The target is a DUF2605 domain-containing protein from Cyanobacteriota. Its binding site is a helical surface on which aliphatic and aromatic side chains lie among histidines and charged residues.

Target sequence: MSRPHIPEPSLLKKVLEPLLEDFQYWFERSRTFLETETIEFLETHEQQDLLHRVIKAQQEVNSAKMMLEATGCQAGVDMSVLMPWHHLLTECWQISMRFRAQHSQALNVRE

The binder is a nanobody (VHH) of 113 residues, with this starting sequence: QVQLQESGGGLVQPGGSLRLSCAASGTISSRRSMGWYRQAPGKERELVASILALDLTNYAESVEGRFTISRDNVKNTLYLQMNSLKPEDTAMYYCRDERDGSWGQGTQVTVSS

Predicted starting complex, target first:
Amino acid sequence: MSRPHIPEPSLLKKVLEPLLEDFQYWFERSRTFLETETIEFLETHEQQDLLHRVIKAQQEVNSAKMMLEATGCQAGVDMSVLMPWHHLLTECWQISMRFRAQHSQALNVRE
Amino acid sequence: QVQLQESGGGLVQPGGSLRLSCAASGTISSRRSMGWYRQAPGKERELVASILALDLTNYAESVEGRFTISRDNVKNTLYLQMNSLKPEDTAMYYCRDERDGSWGQGTQVTVSS
């Protein structure tokens, strides 16, 4: 027997939609951070390249969410698309945490 | 508001293993984005492993292949299985709810010969 089981479309939407909303939430926050701060431990081109990747990922997530909402897509979103988004997100989280730690240290430096 | 409590840390020899647990309470859905972070003395807190809905996982390069993040959605508990531990893994380990921004209090892992 090689017939695959088709997952329940409503269950996939119930789990996948919150995941896509989390990506939307985090990429918007990451974009705002990269647009408004100068990150001293990155070269200018590194920060710009990261920002461009975040903007592109944000557009991709928005399109995937619209596609999911328009249909009861049975396959959902492919893992080959989700993994690059996750990698980018964790990269942004680590940079933001390092930035916050250095900013906090600068404020606490005293003579 | 999520409350997080880590456990399972301790002293272990190089090459050993530990399993960390993070019990979540409050109104958290077990499908939310969660992560394990660590902070060694004098170092910045860094992401070790991340898990999203559908158990999508990601790892720091320094731990990939040695550490495994997982969770039990019924018990609302996050795990970090740490194998082949090295002295460089010595740190306070924290779990975090990425959406809420909540941190646990941390559990110490010490790897020494």
């Amino acid at each position: 027997m090689s017939r695959p089981h088709i997952p329940e479309p409503s269950l996939l939407k119930k789990v996948l939609e919150p995941l896509l909303e989390d990506f939307q939430y985090w990429f918007e926050r990451s974009r705002t951070f990269l647009e408004t701060e100068t990150i001293e431990f990155l070269e200018t081109h590194e920060q710009q390249d990261l920002l461009h990747r975040v903007i592109k990922a944000q557009q991709e997530v928005n399109s995937a969410k619209m596609m999911l909402e328009a249909t009861g897509c049975q396959a959902g979103v492919d893992m080959s698309v989700l993994m690059p988004w996750h990698h980018l997100l964790t990269e942004c989280w680590q940079i933001s945490m390092r930035f916050r730690a250095q900013h906090s240290q600068a404020l606490n430096v005293r003579e | 508001q999520v409350q997080l409590q880590e456990s399972g840390g301790g002293l272990v020899q190089p090459g050993g293993s530990l399993r960390l647990s993070c019990a979540a309470s409050g109104t958290i859905s077990s499908r939310r984005s969660m992560g394990w972070y660590r902070q060694a003395p004098g170092k910045e807190r860094e992401l070790v492993a991340s898990i999203l809905a559908l158990d999508l996982t990601n790892y720091a390069e320094s731990v990939e292949g040695r550490f495994t993040i997982s969770r039990d959605n019924v018990k609302n508990t996050l795990y970090l299985q740490m194998n082949s531990l090295k002295p460089e893994d010595t740190a306070m380990y924290y779990c975090r709810d990425e959406r809420d921004g909540s941190w646990g209090q941390g559990t110490q892992v010490t790897v020494s010969s």

Residues are numbered sequentially along each chain, without an antibody numbering scheme. All structures, and all verdicts on whether a mutation helps, harms or leaves binding unchanged, are computed rather than measured.

In the starting model, the binder's CDR2 lies against target residues V15, L19 and F23 and a second stretch running from M79 to T90. CDR3 meets target D22, Y25, W26 and W93, while the framework reaches T90, Q94, M97 and R98. Each variant is made from, and compared with, the best design so far, called the working design.

The first variant carries R99Q, in CDR3, and is predicted to bind far worse than the starting design. Binder R99 forms a salt bridge with target D22 and rests against target Y25. Glutamine is still long and polar, but it has no charge to pair with the aspartate, and the variant cannot be placed reliably on the target. The loss of that pairing is the likely cause.

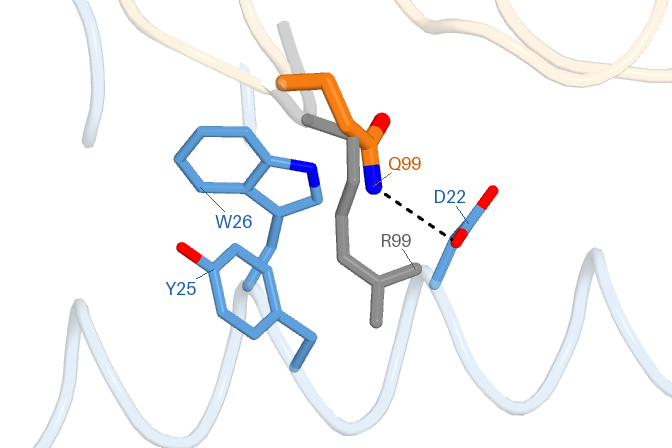
R99Q is shown with the old side chain in gray, the new one in orange and target residues D22, Y25 and W26 in blue. In every panel, a dashed line is a polar contact in that particular model; the text follows the consensus of the predictions, so the two can differ.

The CDR2 pair L52V/T57D has a strongly negative predicted effect. Binder L52 sits against target L19, F23 and H86, whereas binder T57 only grazes H86. Valine may be too short to fill the leucine's place, and aspartate adds a charge at the edge of the interface. With no dependable model of the new complex, neither mutation can be singled out.

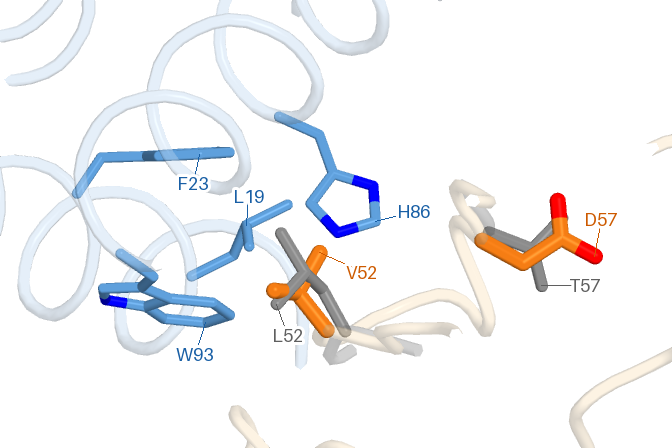
L52V/T57D is shown with target L19, F23, H86 and W93.

S50L/R99E underperforms in silico by a wide margin. Leucine removes the CDR2 hydroxyl that can hydrogen-bond to target H86, and glutamate puts a negative charge where the binder had paired with the negative target D22. Either change could be costly, and the variant's binding orientation is left uncertain.

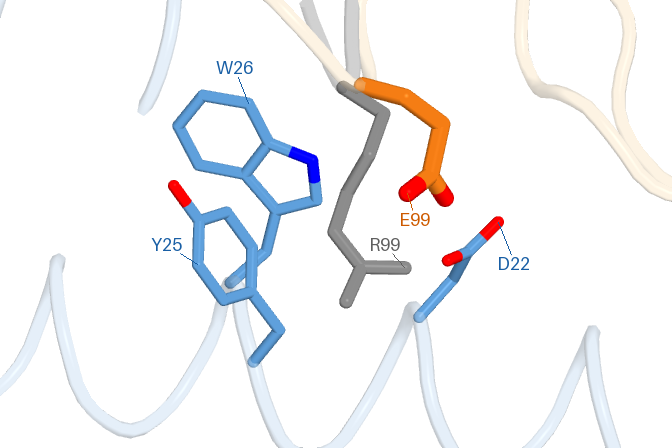
R99E is shown with target D22, Y25 and W26, with the variant superimposed on the earlier design's pose.

R31A/R99F is also predicted to bind much worse. Binder R31, in CDR1, makes only glancing contact with target V15. Phenylalanine at binder position 99 could in principle lie against target Y25, but it cannot supply the salt bridge to D22. No trustworthy pose emerges, which agrees with R99Q, although R31A may contribute.

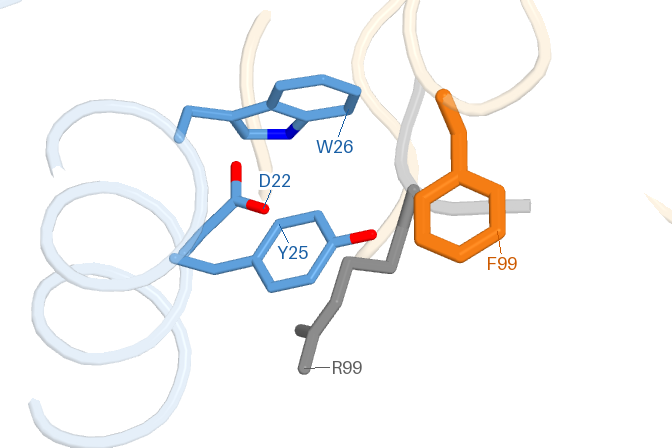
R99F is shown with target D22, Y25 and W26.

For L56I/N58Q, both in CDR2, the predicted effect is large and negative. Binder L56 nestles among target M79, L82, M83 and H86. Binder N58 lies against target H86, H87 and T90 and hydrogen-bonds to the latter two. Both mutations look conservative, yet isoleucine branches closer to the backbone and glutamine carries its amide farther out. The new contacts are uncertain, but the result suggests that shape matters here even when chemical class is preserved.

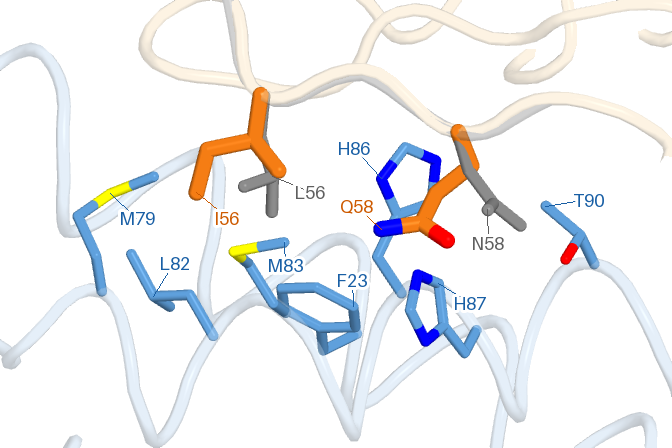
L56I/N58Q is overlaid on the earlier design's pose, with target F23, M79, L82, M83, H86, H87 and T90.

E98W/R99Y places two aromatic residues in CDR3 and greatly underperforms in silico. Binder E98 lies against target W26 and W93, so another ring might seem a natural neighbor. Tryptophan needs much more room, however, and the accompanying tyrosine gives up the charge facing target D22. The model offers no reliable arrangement from which to separate these effects.

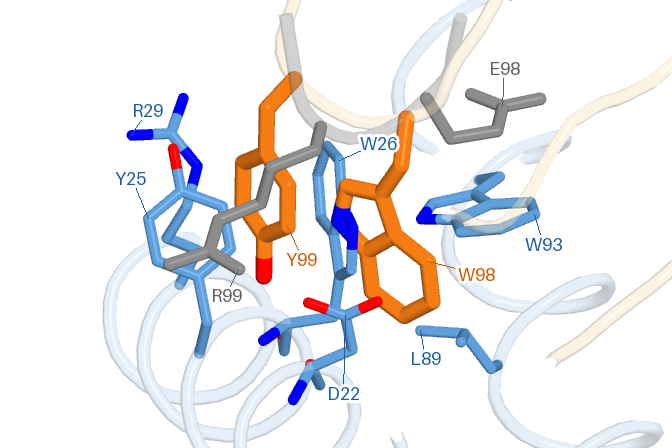
E98W/R99Y is overlaid on the earlier design's pose, with target D22, Y25, W26, R29, L89 and W93.

The single mutant L56T is predicted to bind far worse. Threonine offers a shorter, partly polar side chain to the largely nonpolar patch around target M79, L82 and M83, and no convincing complex results. Like the isoleucine tried earlier, it branches at the beta carbon, so both results are consistent with a preference for leucine's shape and reach.

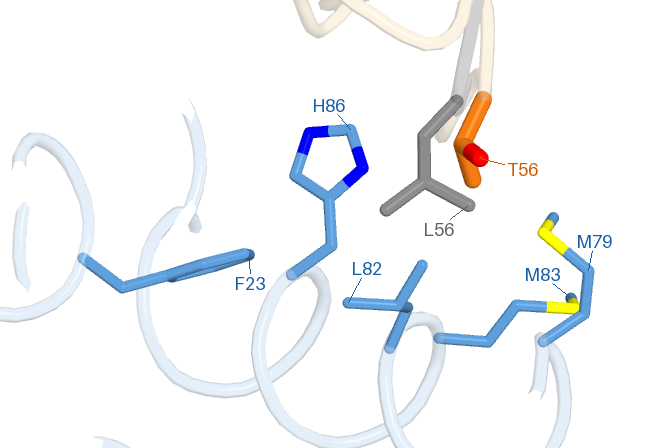
L56T is overlaid on the earlier design's pose, with target F23, M79, L82, M83 and H86.

With L52W, the predicted effect is again strongly negative. Tryptophan remains hydrophobic but is probably too bulky for the space that leucine occupies among target L19, F23 and H86, and the binder's placement becomes uncertain. Together with the valine-containing variant, this suggests a site that is selective about size.

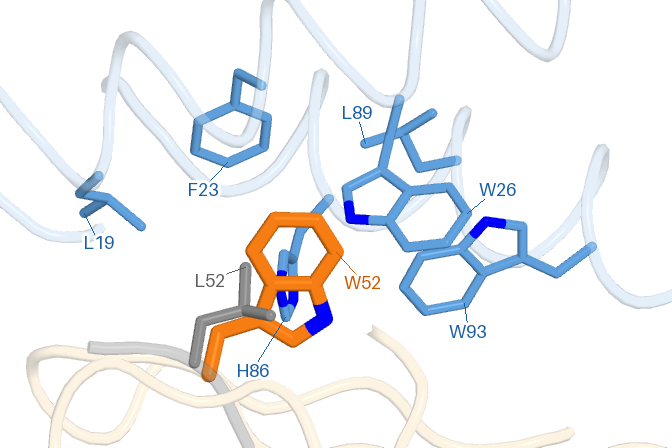
L52W is shown with target L19, F23, W26, H86, L89 and W93.

N58D outperforms the starting design in silico and becomes the working design. Aspartate has nearly the shape of asparagine, and it keeps both the packing against target H86, H87 and T90 and the hydrogen bonds to H87 and T90. These unchanged contacts do not explain the gain. One possibility is that a carboxylate is a better partner for the histidines, particularly if they are partly protonated.

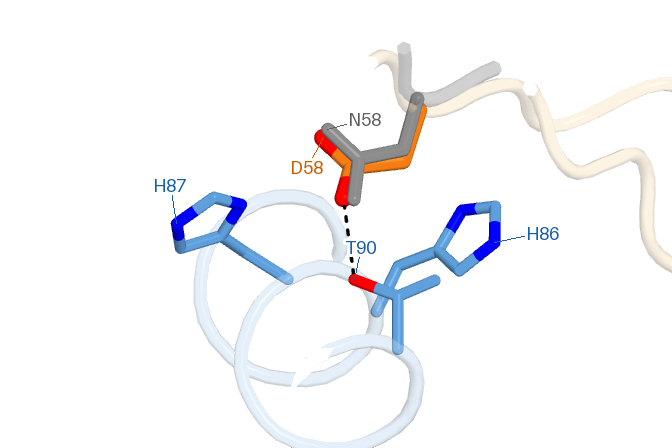
N58D is shown with target H86, H87 and T90.

On this new background, R99A is predicted to bind worse. Alanine loses the salt bridge to target D22 and scarcely reaches target Y25 and W26, while binder D58 loses its packing against target T90. Binder R32, in CDR1, now pairs with D22, but this apparently does not make up for the missing arginine.

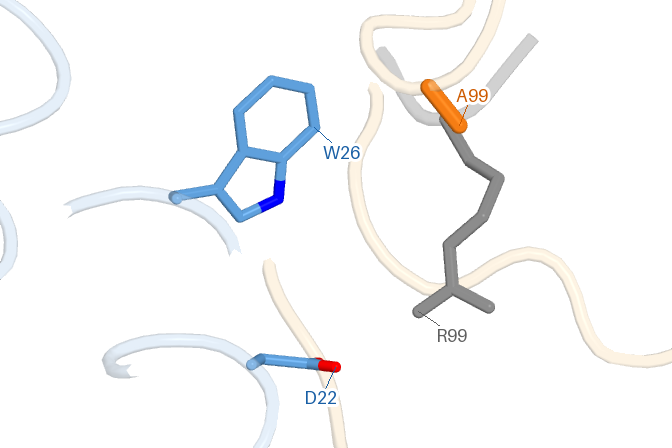
R99A is shown with target D22 and W26.

S33F, in CDR1, has a negative predicted effect. Serine only brushes target W26 and W93, whereas phenylalanine presses against both, as well as target L19, D22, F23 and L89. Nearby, binder L56 gains contact with target M83, and binder L54 loses contact with target L19. More contact need not mean a better interface: the ring may crowd its neighbors, or cover the charged D22 without offering it a hydrogen bond.

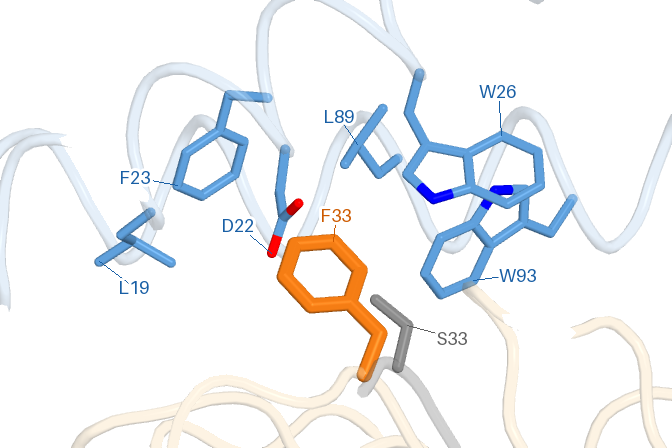
S33F is shown with target L19, D22, F23, W26, L89 and W93.

A53S/R99F underperforms the working design heavily in silico. In CDR2, alanine's packing against target L19 gives way to a serine hydrogen bond with target D22. In CDR3, phenylalanine loses the salt bridge to D22 and only skims target W26. Binder R31 picks up a salt bridge to D22, and binder S33 settles against target W93. As with R99A, other partners for D22 do not seem to replace R99, though A53S may share the cost.

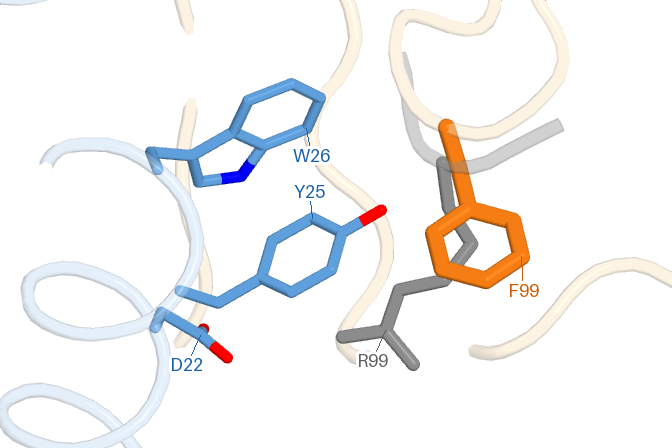
The R99F mutation is shown beside target D22, Y25 and W26.

R31I/L54A is predicted to bind better, and both mutations join N58D in the working design. Binder position 31 has no persistent target contact before or after. At position 54, in CDR2, leucine lies against target V15 and L19, which alanine touches only lightly. The new interactions come from binder R32, which rests on target P18, hydrogen-bonds to its backbone and forms a salt bridge with target E21. A smaller side chain at 54, or the removal of a neighboring positive charge at 31, may let R32 settle there, but neither mutation is tested alone.

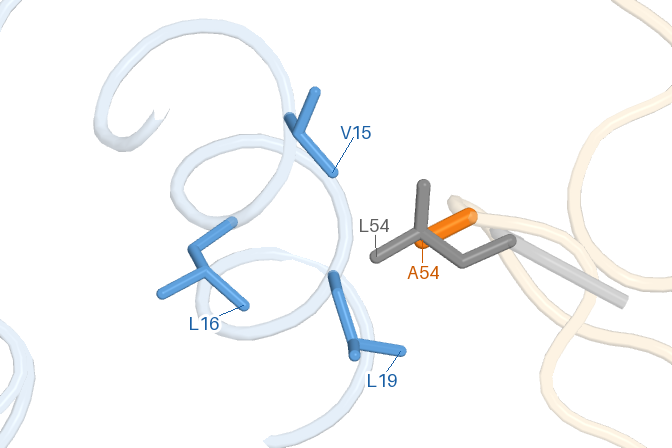
L54A is shown with target V15, L16 and L19.

The predicted effect of D58L is sharply negative. Aspartate lies against target H86 and H87 and hydrogen-bonds to H87 and T90. A leucine side chain cannot make those bonds, and it instead meets target L89, T90 and W93 as the binder shifts. Other contacts disappear too: the salt bridge from binder R32 to target D22, the packing of binder Y37 against target M97, and the backbone hydrogen bond from binder L47 to target Q94. A short polar residue at 58 thus appears to help hold the whole interface in register.

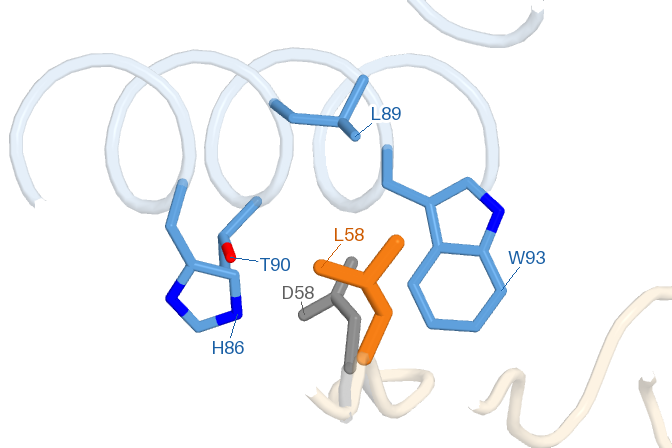
D58L is shown with target H86, L89, T90 and W93, with the old binder superimposed on the new pose.

S33N has a positive predicted effect and is carried forward. In the working design, serine hydrogen-bonds to target W26. Asparagine keeps that bond, adds one to target D22 and fits against target W26 and W93, although binder R32 loses its packing with target P18 and binder D58 its hydrogen bond to target T90. The contrast with phenylalanine, tried on an earlier background, suggests that this position suits a modest increase in size that also satisfies nearby polar groups.

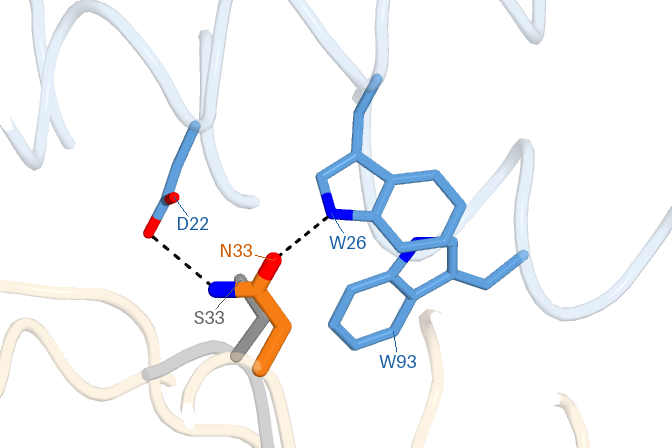
S33N is shown with target D22, W26 and W93.

A53N underperforms in silico and is not kept. Alanine lies against target P18 and L19 while its backbone hydrogen-bonds to target D22. Asparagine still touches L19 and bonds to D22, binder L56 gains contact with target L82, and binder R99 gains a backbone hydrogen bond to target R29. However, binder R32 loses its links to target E21 and the P18 backbone, and binder L52 loses contact with target L89. The larger side chain probably disturbs more useful interactions than it creates.

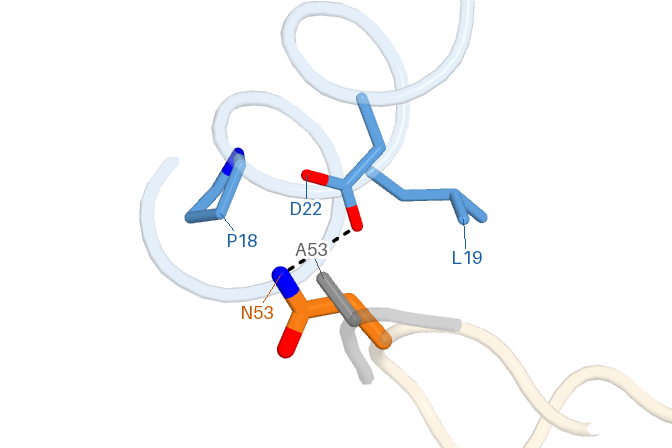
A53N is shown with target P18, L19 and D22.

The best design overall is R31I/S33N/L54A/N58D. It is predicted to bind far better than the starting nanobody, and its interface is modelled with confidence.

Final sequence: QVQLQESGGGLVQPGGSLRLSCAASGTISSIRNMGWYRQAPGKERELVASILAADLTDYAESVEGRFTISRDNVKNTLYLQMNSLKPEDTAMYYCRDERDGSWGQGTQVTVSS

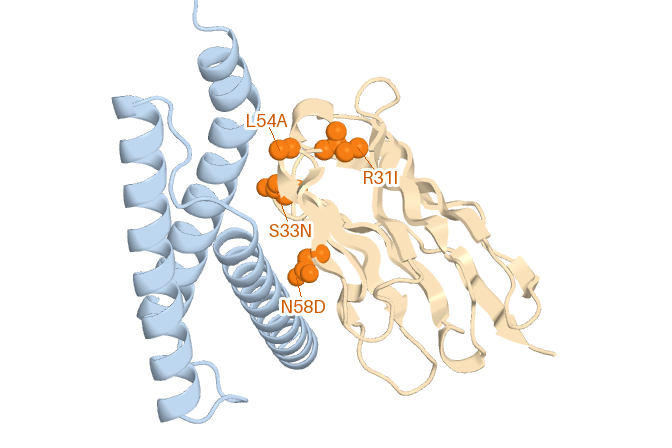
The final complex is shown with the target in pale blue, the binder in pale orange and the side chains that differ from the start as orange spheres.

Against this target, the predictions favor a closely fitted hydrophobic center with polar partners on either side. Binder L52 and L56 supply that center, together covering target L19, F23, M79, H86, L89 and W93, and leucine fares best among the residues tried at both positions. On one side, the acidic target residues E21 and D22 are met by positive charge from binder R32 and R99, with a compact amide at 33 linking target D22 and W26. On the other, target H86 and H87 are met by short polar side chains, serine at binder position 50 and preferably aspartate at 58. Alanine suits position 53 and is accommodated at 54, where its predicted benefit is seen only together with R31I. Binder framework residues Y37, L47 and W103 extend the interface over target T90, Q94 and M97, though no variant tests them.

The predictions argue against removing the arginine at binder position 99, reshaping the leucines at 52 and 56, enlarging position 53, or placing a bulky nonpolar residue at 33 or 58. They favor side chains that fit the available space and preserve their neighbors' hydrogen bonds and salt bridges over those that simply touch more of the target.